Substitutions in a minibinder for a DUF2892 protein

The starting design is a 65-residue minibinder that lays its first and third helices against a mostly helical patch of its target, a DUF2892 domain-containing protein from Eubacteriales. Every structure and outcome here is computed, and none has been checked by experiment.

Target: MRFCLPATSIKVWLNTDQEVNDVVFETIISNIRYYAKKSRDEIIQRQLILDEEWDIDRVIETGTGAIVILGALLTWLTKNKSWALLSGIGGAFLLKHALYGWSPLLSCIRGEGVRTQTEIMAEKTLLEVLKEDPDYLTEDRIRDIVLSII

Starting binder: SDLWRHIVFFVHNVSGLSDEDKQEAIDAIEAVDDEDSPDGMREAFFRTLDDLLEANKRLRAAANQ

Folding the sequences together gives this model.
Amino acid sequence: MRFCLPATSIKVWLNTDQEVNDVVFETIISNIRYYAKKSRDEIIQRQLILDEEWDIDRVIETGTGAIVILGALLTWLTKNKSWALLSGIGGAFLLKHALYGWSPLLSCIRGEGVRTQTEIMAEKTLLEVLKEDPDYLTEDRIRDIVLSII
Amino acid sequence: SDLWRHIVFFVHNVSGLSDEDKQEAIDAIEAVDDEDSPDGMREAFFRTLDDLLEANKRLRAAANQ
Repeated sequence: MRFCLPATSIKVWLNTDQEVNDVVFETIISNIRYYAKKSRDEIIQRQLILDEEWDIDRVIETGTGAIVILGALLTWLTKNKSWALLSGIGGAFLLKHALYGWSPLLSCIRGEGVRTQTEIMAEKTLLEVLKEDPDYLTEDRIRDIVLSII
Repeated sequence: SDLWRHIVFFVHNVSGLSDEDKQEAIDAIEAVDDEDSPDGMREAFFRTLDDLLEANKRLRAAANQ
């Protein structure tokens, strides 16, 4: 069982179209090039924004949780037990997402630019490197660092 | 600052390295943190980063052959 589950850091990436993954990769590179010209305070502000960015897990969990609550509420208010199936289906998809990194609408949500926690942390780490030594991050090194992680 | 947290994140997520190699890198970083000034820690951080990137690049090149 354990060996059939994808690693936590890549499960969503494995279920995302490579074109979308490439856009995320290039966006991280572009952001680091942009912030290489910025002051330390501006970089710190970017890292604070990244601390608040919702990763794909948070988006999926929030959406699925709302669906489960809605199914239960509609069952109670309408007296129609068929709405309980909405809660059950929502719970099943949440479990699938937790275990395998796939859920309905994943491709749409990823295509809108919602990133995994690993992808967000990669940008934060590159910004930290940039804060410590701006001259260390050449174009080649930025790409090498991101390729080594995602 | 959070420098050491970010290098630990990097070490854990670098592809292609064994768990033993990753733990060795973390142990080396922790040894420096206990003994050196902030400037020494900063230099050790970038040396470790360079070493891990070079190792990853060699593994990717070997995989393409």

Residues numbered above 100 belong to the target, and lower numbers are the binder's unless marked otherwise. On helix 1, H6, F9 and F10 cover target residues from T118 to E128, along with I145 and I149. On helix 3, F45, F46, L49 and L53 lie across V129, Y136 and I145, while R42, K57 and R60 form salt bridges with E132 or D144. Each variant is compared with the baseline, the best design so far.

1. What does N13→F/R60→K do? N13, on helix 1, grazes the target's S9, T118, S148 and I149, and R60, on helix 3, pairs with D144 and rests on L147. The variant is expected to be a far weaker binder, with no reliable placement on the target. A phenyl ring may crowd position 13, or lysine may replace arginine poorly.

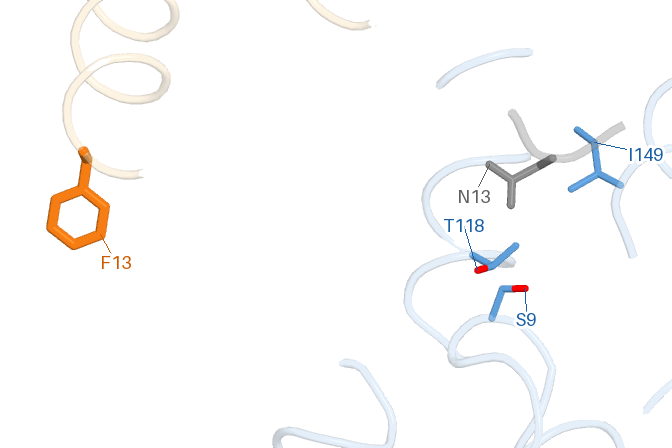
N13→F overlaid on the baseline pose near target S9, T118 and I149, with the old side chain gray, the new one orange and target residues blue. These views use one predicted model apiece and draw its polar contacts as dashes; the discussion ignores those that don't recur across predictions.

2. How does D2→G/L53→I fare? D2, in the opening loop, only brushes E128, while L53 on helix 3 sits against D144 and I145. The ranking is essentially unchanged, and the baseline stays. Both new residues keep the old contacts, suggesting that the aspartate adds little and that either aliphatic isomer fits at 53.

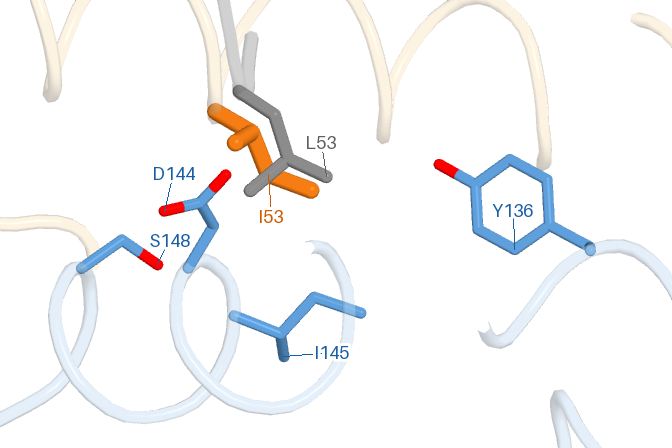
L53→I beside target Y136, D144, I145 and S148.

3. What follows from V14→E/F46→Y? The loop residue V14 lightly touches S148, and F46 lies against V129, E132, D133 and Y136. This variant comes out far behind in the prediction, and its position on the target is uncertain. Both substitutions add polar groups to nonpolar side chains, and either could be costly to bury.

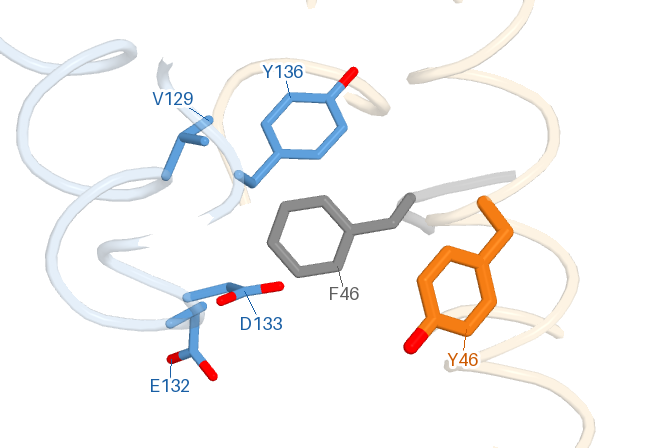
F46→Y overlaid on the baseline pose near target V129, E132, D133 and Y136.

4. How does the prediction respond to R42→E/F46→A? R42 binds E132 through a salt bridge and a hydrogen bond to its backbone, next to the patch F46 covers. The pair is predicted to destabilize the complex greatly, leaving no dependable pose. Glutamate would face an acidic surface, and alanine would uncover much of V129 and Y136, so both plausibly hurt.

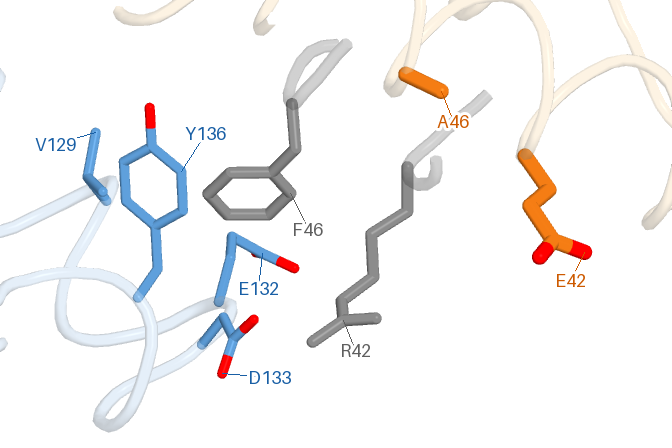
R42→E/F46→A overlaid on the baseline pose near target V129, E132, D133 and Y136.

5. What about H6→E/F10→V on helix 1? H6 lies along K124, T125 and E128 and hydrogen-bonds to T125, while F10 meets I145 and I149. The variant ranks far lower and cannot be placed with confidence. A new acid near E128 may be repelled, and valine offers less nonpolar surface, but this pair alone cannot separate the effects.

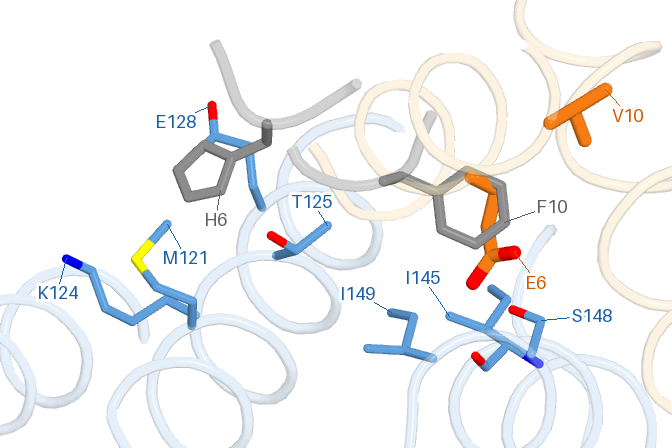
H6→E/F10→V overlaid on the baseline pose near target K124, T125, E128, I145 and I149.

6. Where does L3→H/D50→Y land? L3, early in helix 1, rests on E132, and D50 on helix 3 both touches and hydrogen-bonds to Y136. Binding is predicted to be much weaker, with no settled arrangement. Tyrosine may be too bulky to reproduce the aspartate's hydrogen bond, though the more polar histidine could also contribute.

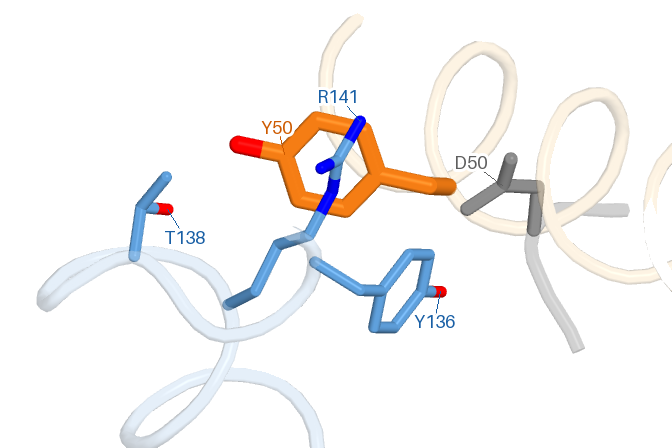
D50→Y overlaid on the baseline pose near target Y136, T138 and R141.

7. What happens with D2→E/F10→V? D2 skims E128, and F10 contacts I145 and I149. The variant comes out ahead in the prediction and becomes the baseline. E2 makes no steady contact, and V10 just reaches T125. Elsewhere, L3 gains E128, H6 gains M121 and V14 settles on S148, while S15 loses a hydrogen bond to S148, D50 its packing on Y136 and L53 its contact with I145. The smaller valine may let helix 1 reseat, although neither substitution is isolated. Its tolerance here points to H6→E as the likelier problem in variant 5.

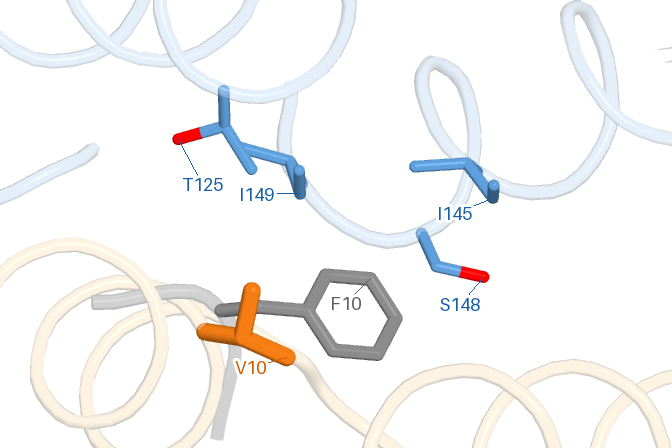
F10→V beside target T125, I145, S148 and I149.

8. How does T48→I/N56→H on helix 3 compare? T48 has no lasting target contact, and N56 now hydrogen-bonds to S148 and the backbone of D144. The variant is predicted to bind more tightly, so both substitutions carry forward. H56 lies against S148, and I48 stays off the target. D50 regains its packing on Y136 and adds a salt bridge with R141, and R42 packs against E132, while L3, H6 and F9 each shed a contact. A shift toward helix 3 may underlie the gain, and isoleucine could help indirectly by favoring the helix.

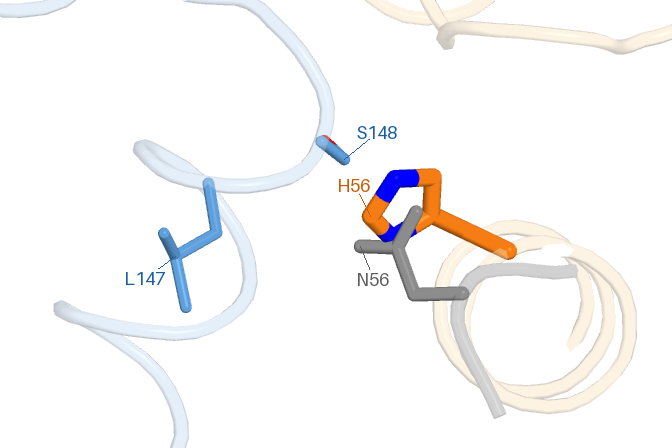
N56→H near target L147 and S148, with the old binder overlaid on the new pose.

9. What is the effect of E2→Y/R42→N? In this baseline the backbone of E2 hydrogen-bonds to E128, and R42 leans on E132. The variant ranks much lower, without a trustworthy pose. Asparagine lacks the reach and positive charge that probably suit this acidic patch, but the tyrosine could also be responsible.

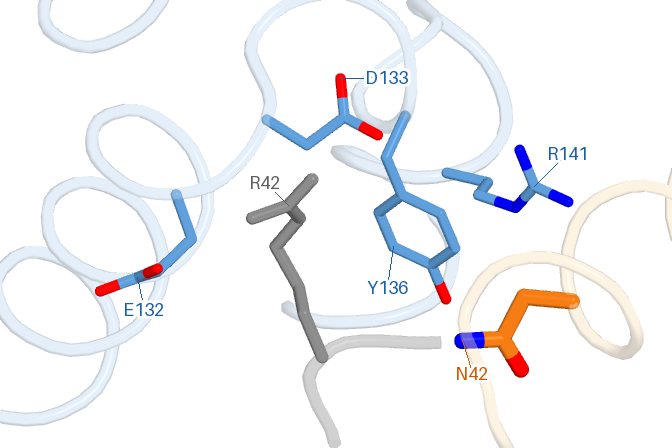
R42→N overlaid on the baseline pose near target E132, D133, Y136 and R141.

10. What comes of S15→K/F46→R? The loop residue S15 hydrogen-bonds to the backbone of S148, and F46 covers V129, D133 and Y136. This variant is expected to be a stronger binder and takes over as the baseline. K15 keeps a backbone link to S148 and adds hydrogen bonds to the backbones of L147 and I150. R46 stays against Y136 and forms a salt bridge with D133. R42 moves from E132 to D133, S1 and L3 gain contacts, and H6 loses its hydrogen bond to T125. Long, positive side chains seem to suit both the target's carbonyl-rich chain end and its acidic loop, though the credit cannot be divided.

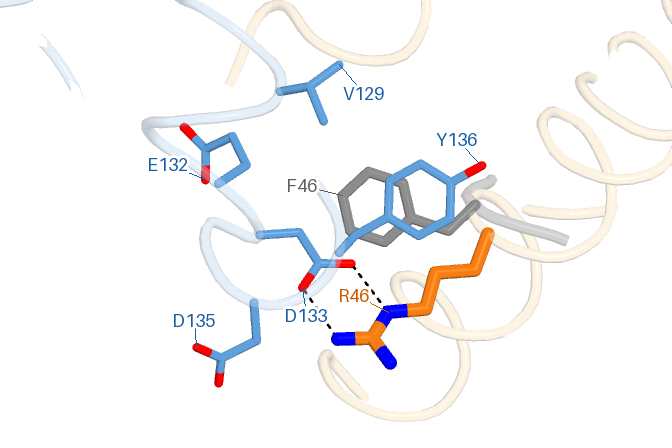
F46→R beside target V129, E132, D133, D135 and Y136.

11. How does D50→S/K57→R turn out? D50 engages both Y136 and R141, and K57 on helix 3 pairs with D144. The variant is predicted to bind far more weakly, and its placement is unresolved. Arginine preserves the charge at 57, so the likelier cause is serine's inability to form a salt bridge with R141.

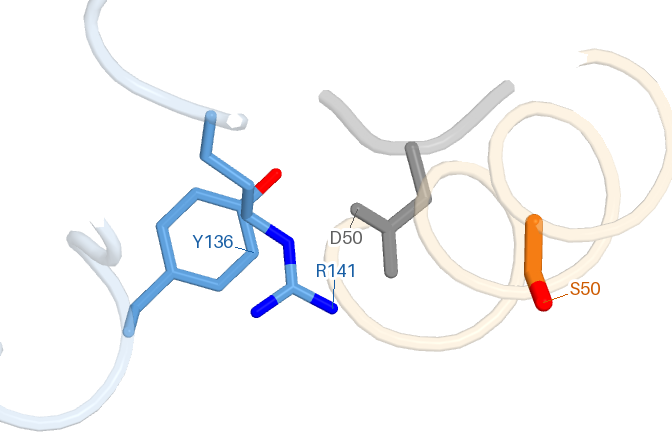
D50→S overlaid on the baseline pose near target Y136 and R141.

12. What does E2→Y/H56→F bring? E2 has its backbone bond to E128, and H56 rests on S148. The pair comes out far behind in the prediction, with no clear pose. Phenylalanine removes the polarity next to S148, but E2→Y, shared with variant 9, is also suspect. A backbone contact does not explain why that side chain would matter.

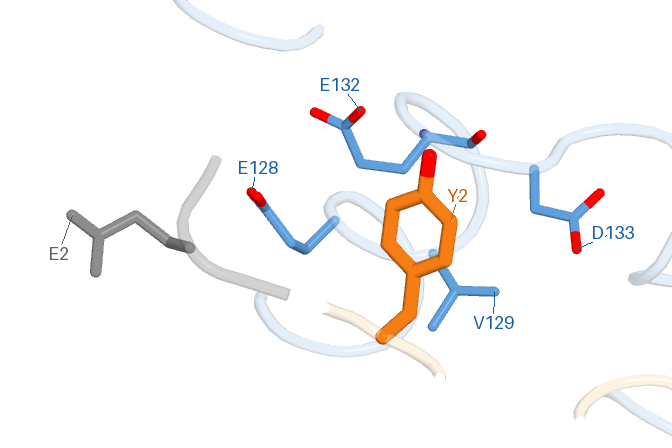
E2→Y overlaid on the baseline pose near target E128, V129, E132 and D133.

13. Where does L3→E/K15→Y rank? L3 lies against E128, V129 and E132, with a backbone bond to E128, and K15 bonds to the backbones of L147, S148 and I150. It ranks far lower and finds no convincing placement. Glutamate would sit between two target acids, and tyrosine probably cannot match lysine's hydrogen bonding.

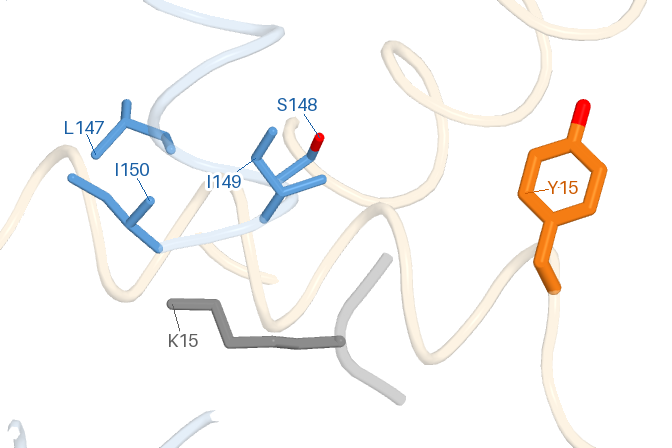
K15→Y overlaid on the baseline pose near target L147, S148, I149 and I150.

14. How does the loop respond to V14→G/K15→I? V14 grazes S148 and I149, while K15 holds the target's chain end. The substitutions are predicted to destabilize the complex severely, and the pose is uncertain. Glycine may loosen the loop, and isoleucine's side chain cannot donate hydrogen bonds.

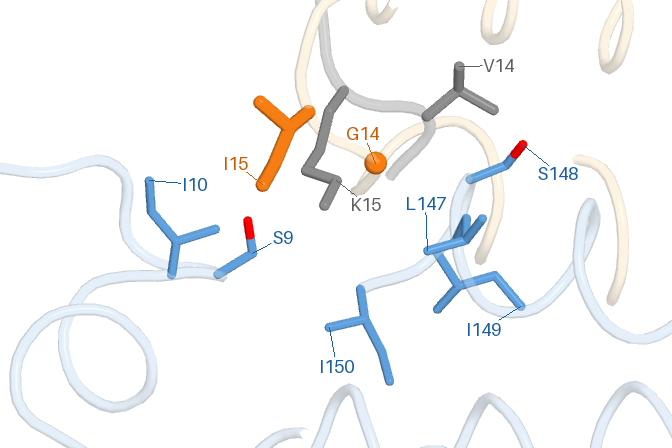
V14→G/K15→I near target S9, L147, S148, I149 and I150.

15. What do the lysines of E2→K/H6→K do? E2 bonds to E128 through its backbone, and H6 spans K124, T125 and E128. The variant is expected to be a much weaker binder. K2 has no steady contact, and K6 forms a salt bridge with E128 but leaves K124 and T125 and comes close to the like-charged K131. S1 loses E132, and L3 loses E128. One new ion pair apparently cannot offset the lost contacts and possible repulsion.

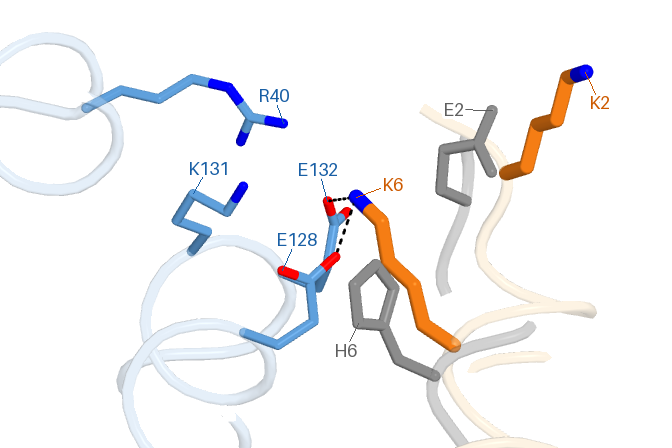
E2→K/H6→K near target R40, E128, K131 and E132, with the old binder overlaid on the new pose.

16. What results from K15→M/R46→L? K15 bonds to the target's terminal backbone, and R46 pairs with D133 while touching Y136. Predicted binding is far weaker, with no reliable pose. Both substitutions remove charge and hydrogen-bond donors. Since phenylalanine served at 46 earlier, charge alone is unlikely to explain that position, and leucine may also cover Y136 poorly.

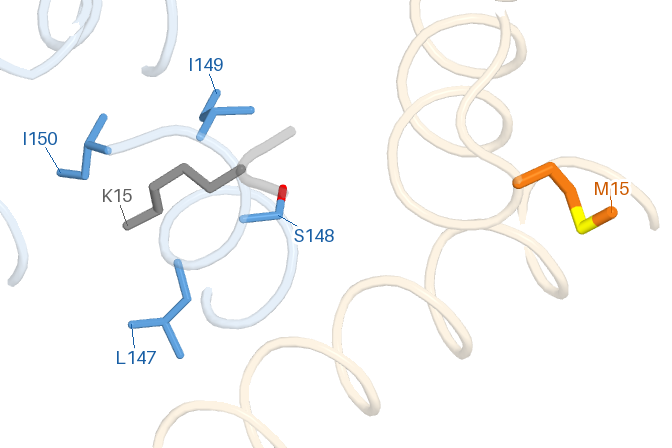
K15→M overlaid on the baseline pose near target L147, S148, I149 and I150.

17. How does K57→H/R60→F perform? K57 forms a salt bridge with D144, while R60 now only skims L147. The variant ranks lower. H57 touches D144 without the salt bridge, F60 makes no lasting contact, and the S1–E132 contact and K15–L147 hydrogen bond disappear. Losing positive charge near D144 is a plausible cause.

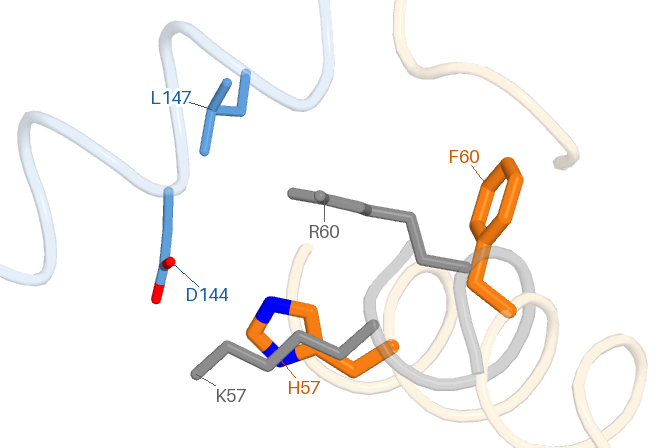
K57→H/R60→F beside target D144 and L147.

18. What about N13→S/D50→L? N13 now rests on I149, and D50 links Y136 and R141. The variant comes out far behind in the prediction and has no well-defined pose. Leucine is close to aspartate in shape but can make neither polar interaction, and the shorter serine may also lose I149.

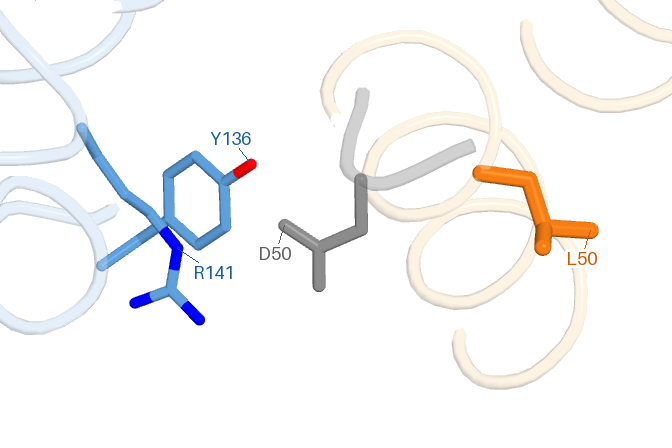
D50→L overlaid on the baseline pose near target Y136 and R141.

19. What does S1→T/D50→F do? S1, at the binder's tip, touches E132, and D50 has its hydrogen bond to Y136 and salt bridge with R141. The variant is predicted to bind much more weakly, with its placement in doubt. Threonine is a mild change, so losing the aspartate is the likelier cause. All four replacements of D50 fare badly, though each comes with a second substitution.

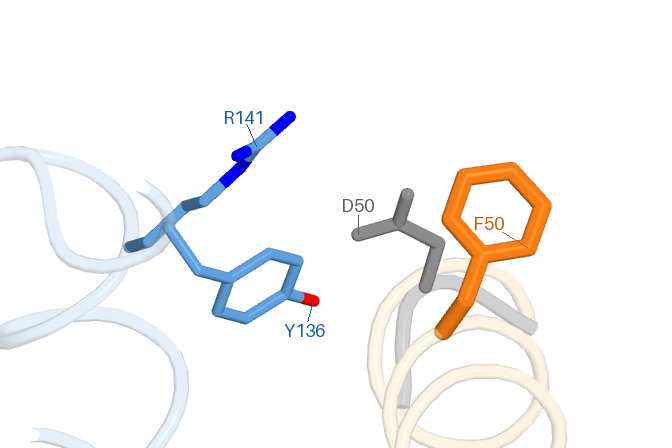
D50→F near target Y136 and R141.

The best design is variant 10, which carries D2→E/F10→V/S15→K/F46→R/T48→I/N56→H. It ranks far higher than the start, and its interface is predicted with confidence.

Final binder: SELWRHIVFVVHNVKGLSDEDKQEAIDAIEAVDDEDSPDGMREAFRRILDDLLEAHKRLRAAANQ

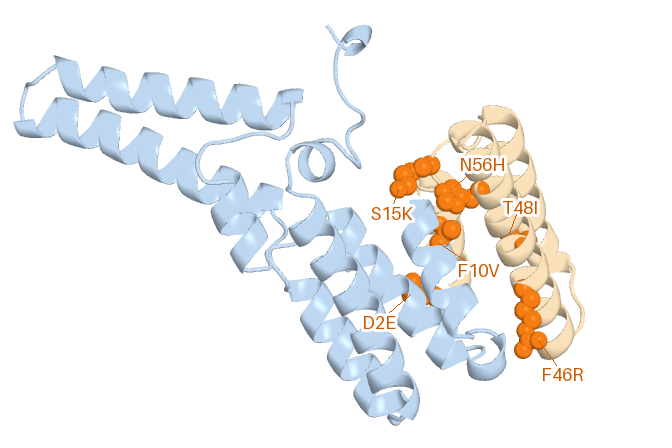
The final complex, with the target pale blue, the binder pale orange and side chains that differ from the start as orange spheres.

The predictions favor a binder that matches this target's charges around a modest nonpolar center. On helix 3, that means aspartate at 50 for Y136 and R141, arginine at 46 for D133 and Y136, arginine at 42 near the acidic loop, and lysine at 57 for D144. Between these, L49 covers Y136, leucine or isoleucine at 53 meets I145, and histidine at 56 rests on S148.

On helix 1, the favored design keeps L3 against E128, V129 and E132, H6 along K124, T125 and E128, F9 on T118, M121 and I149, and N13 on I149. Position 10 needs no large ring. In the following loop, lysine at 15 supplies hydrogen bonds to the target's chain end.

Because the substitutions come in pairs, the cautions are inferences. The predictions disfavor replacing D50, putting acids at 3, 6 or 42 near the target's own acids, and adding lysines at 2 and 6 together. They also argue against tyrosine at 2, nonpolar or aromatic residues at 15, and alanine, leucine or tyrosine at 46.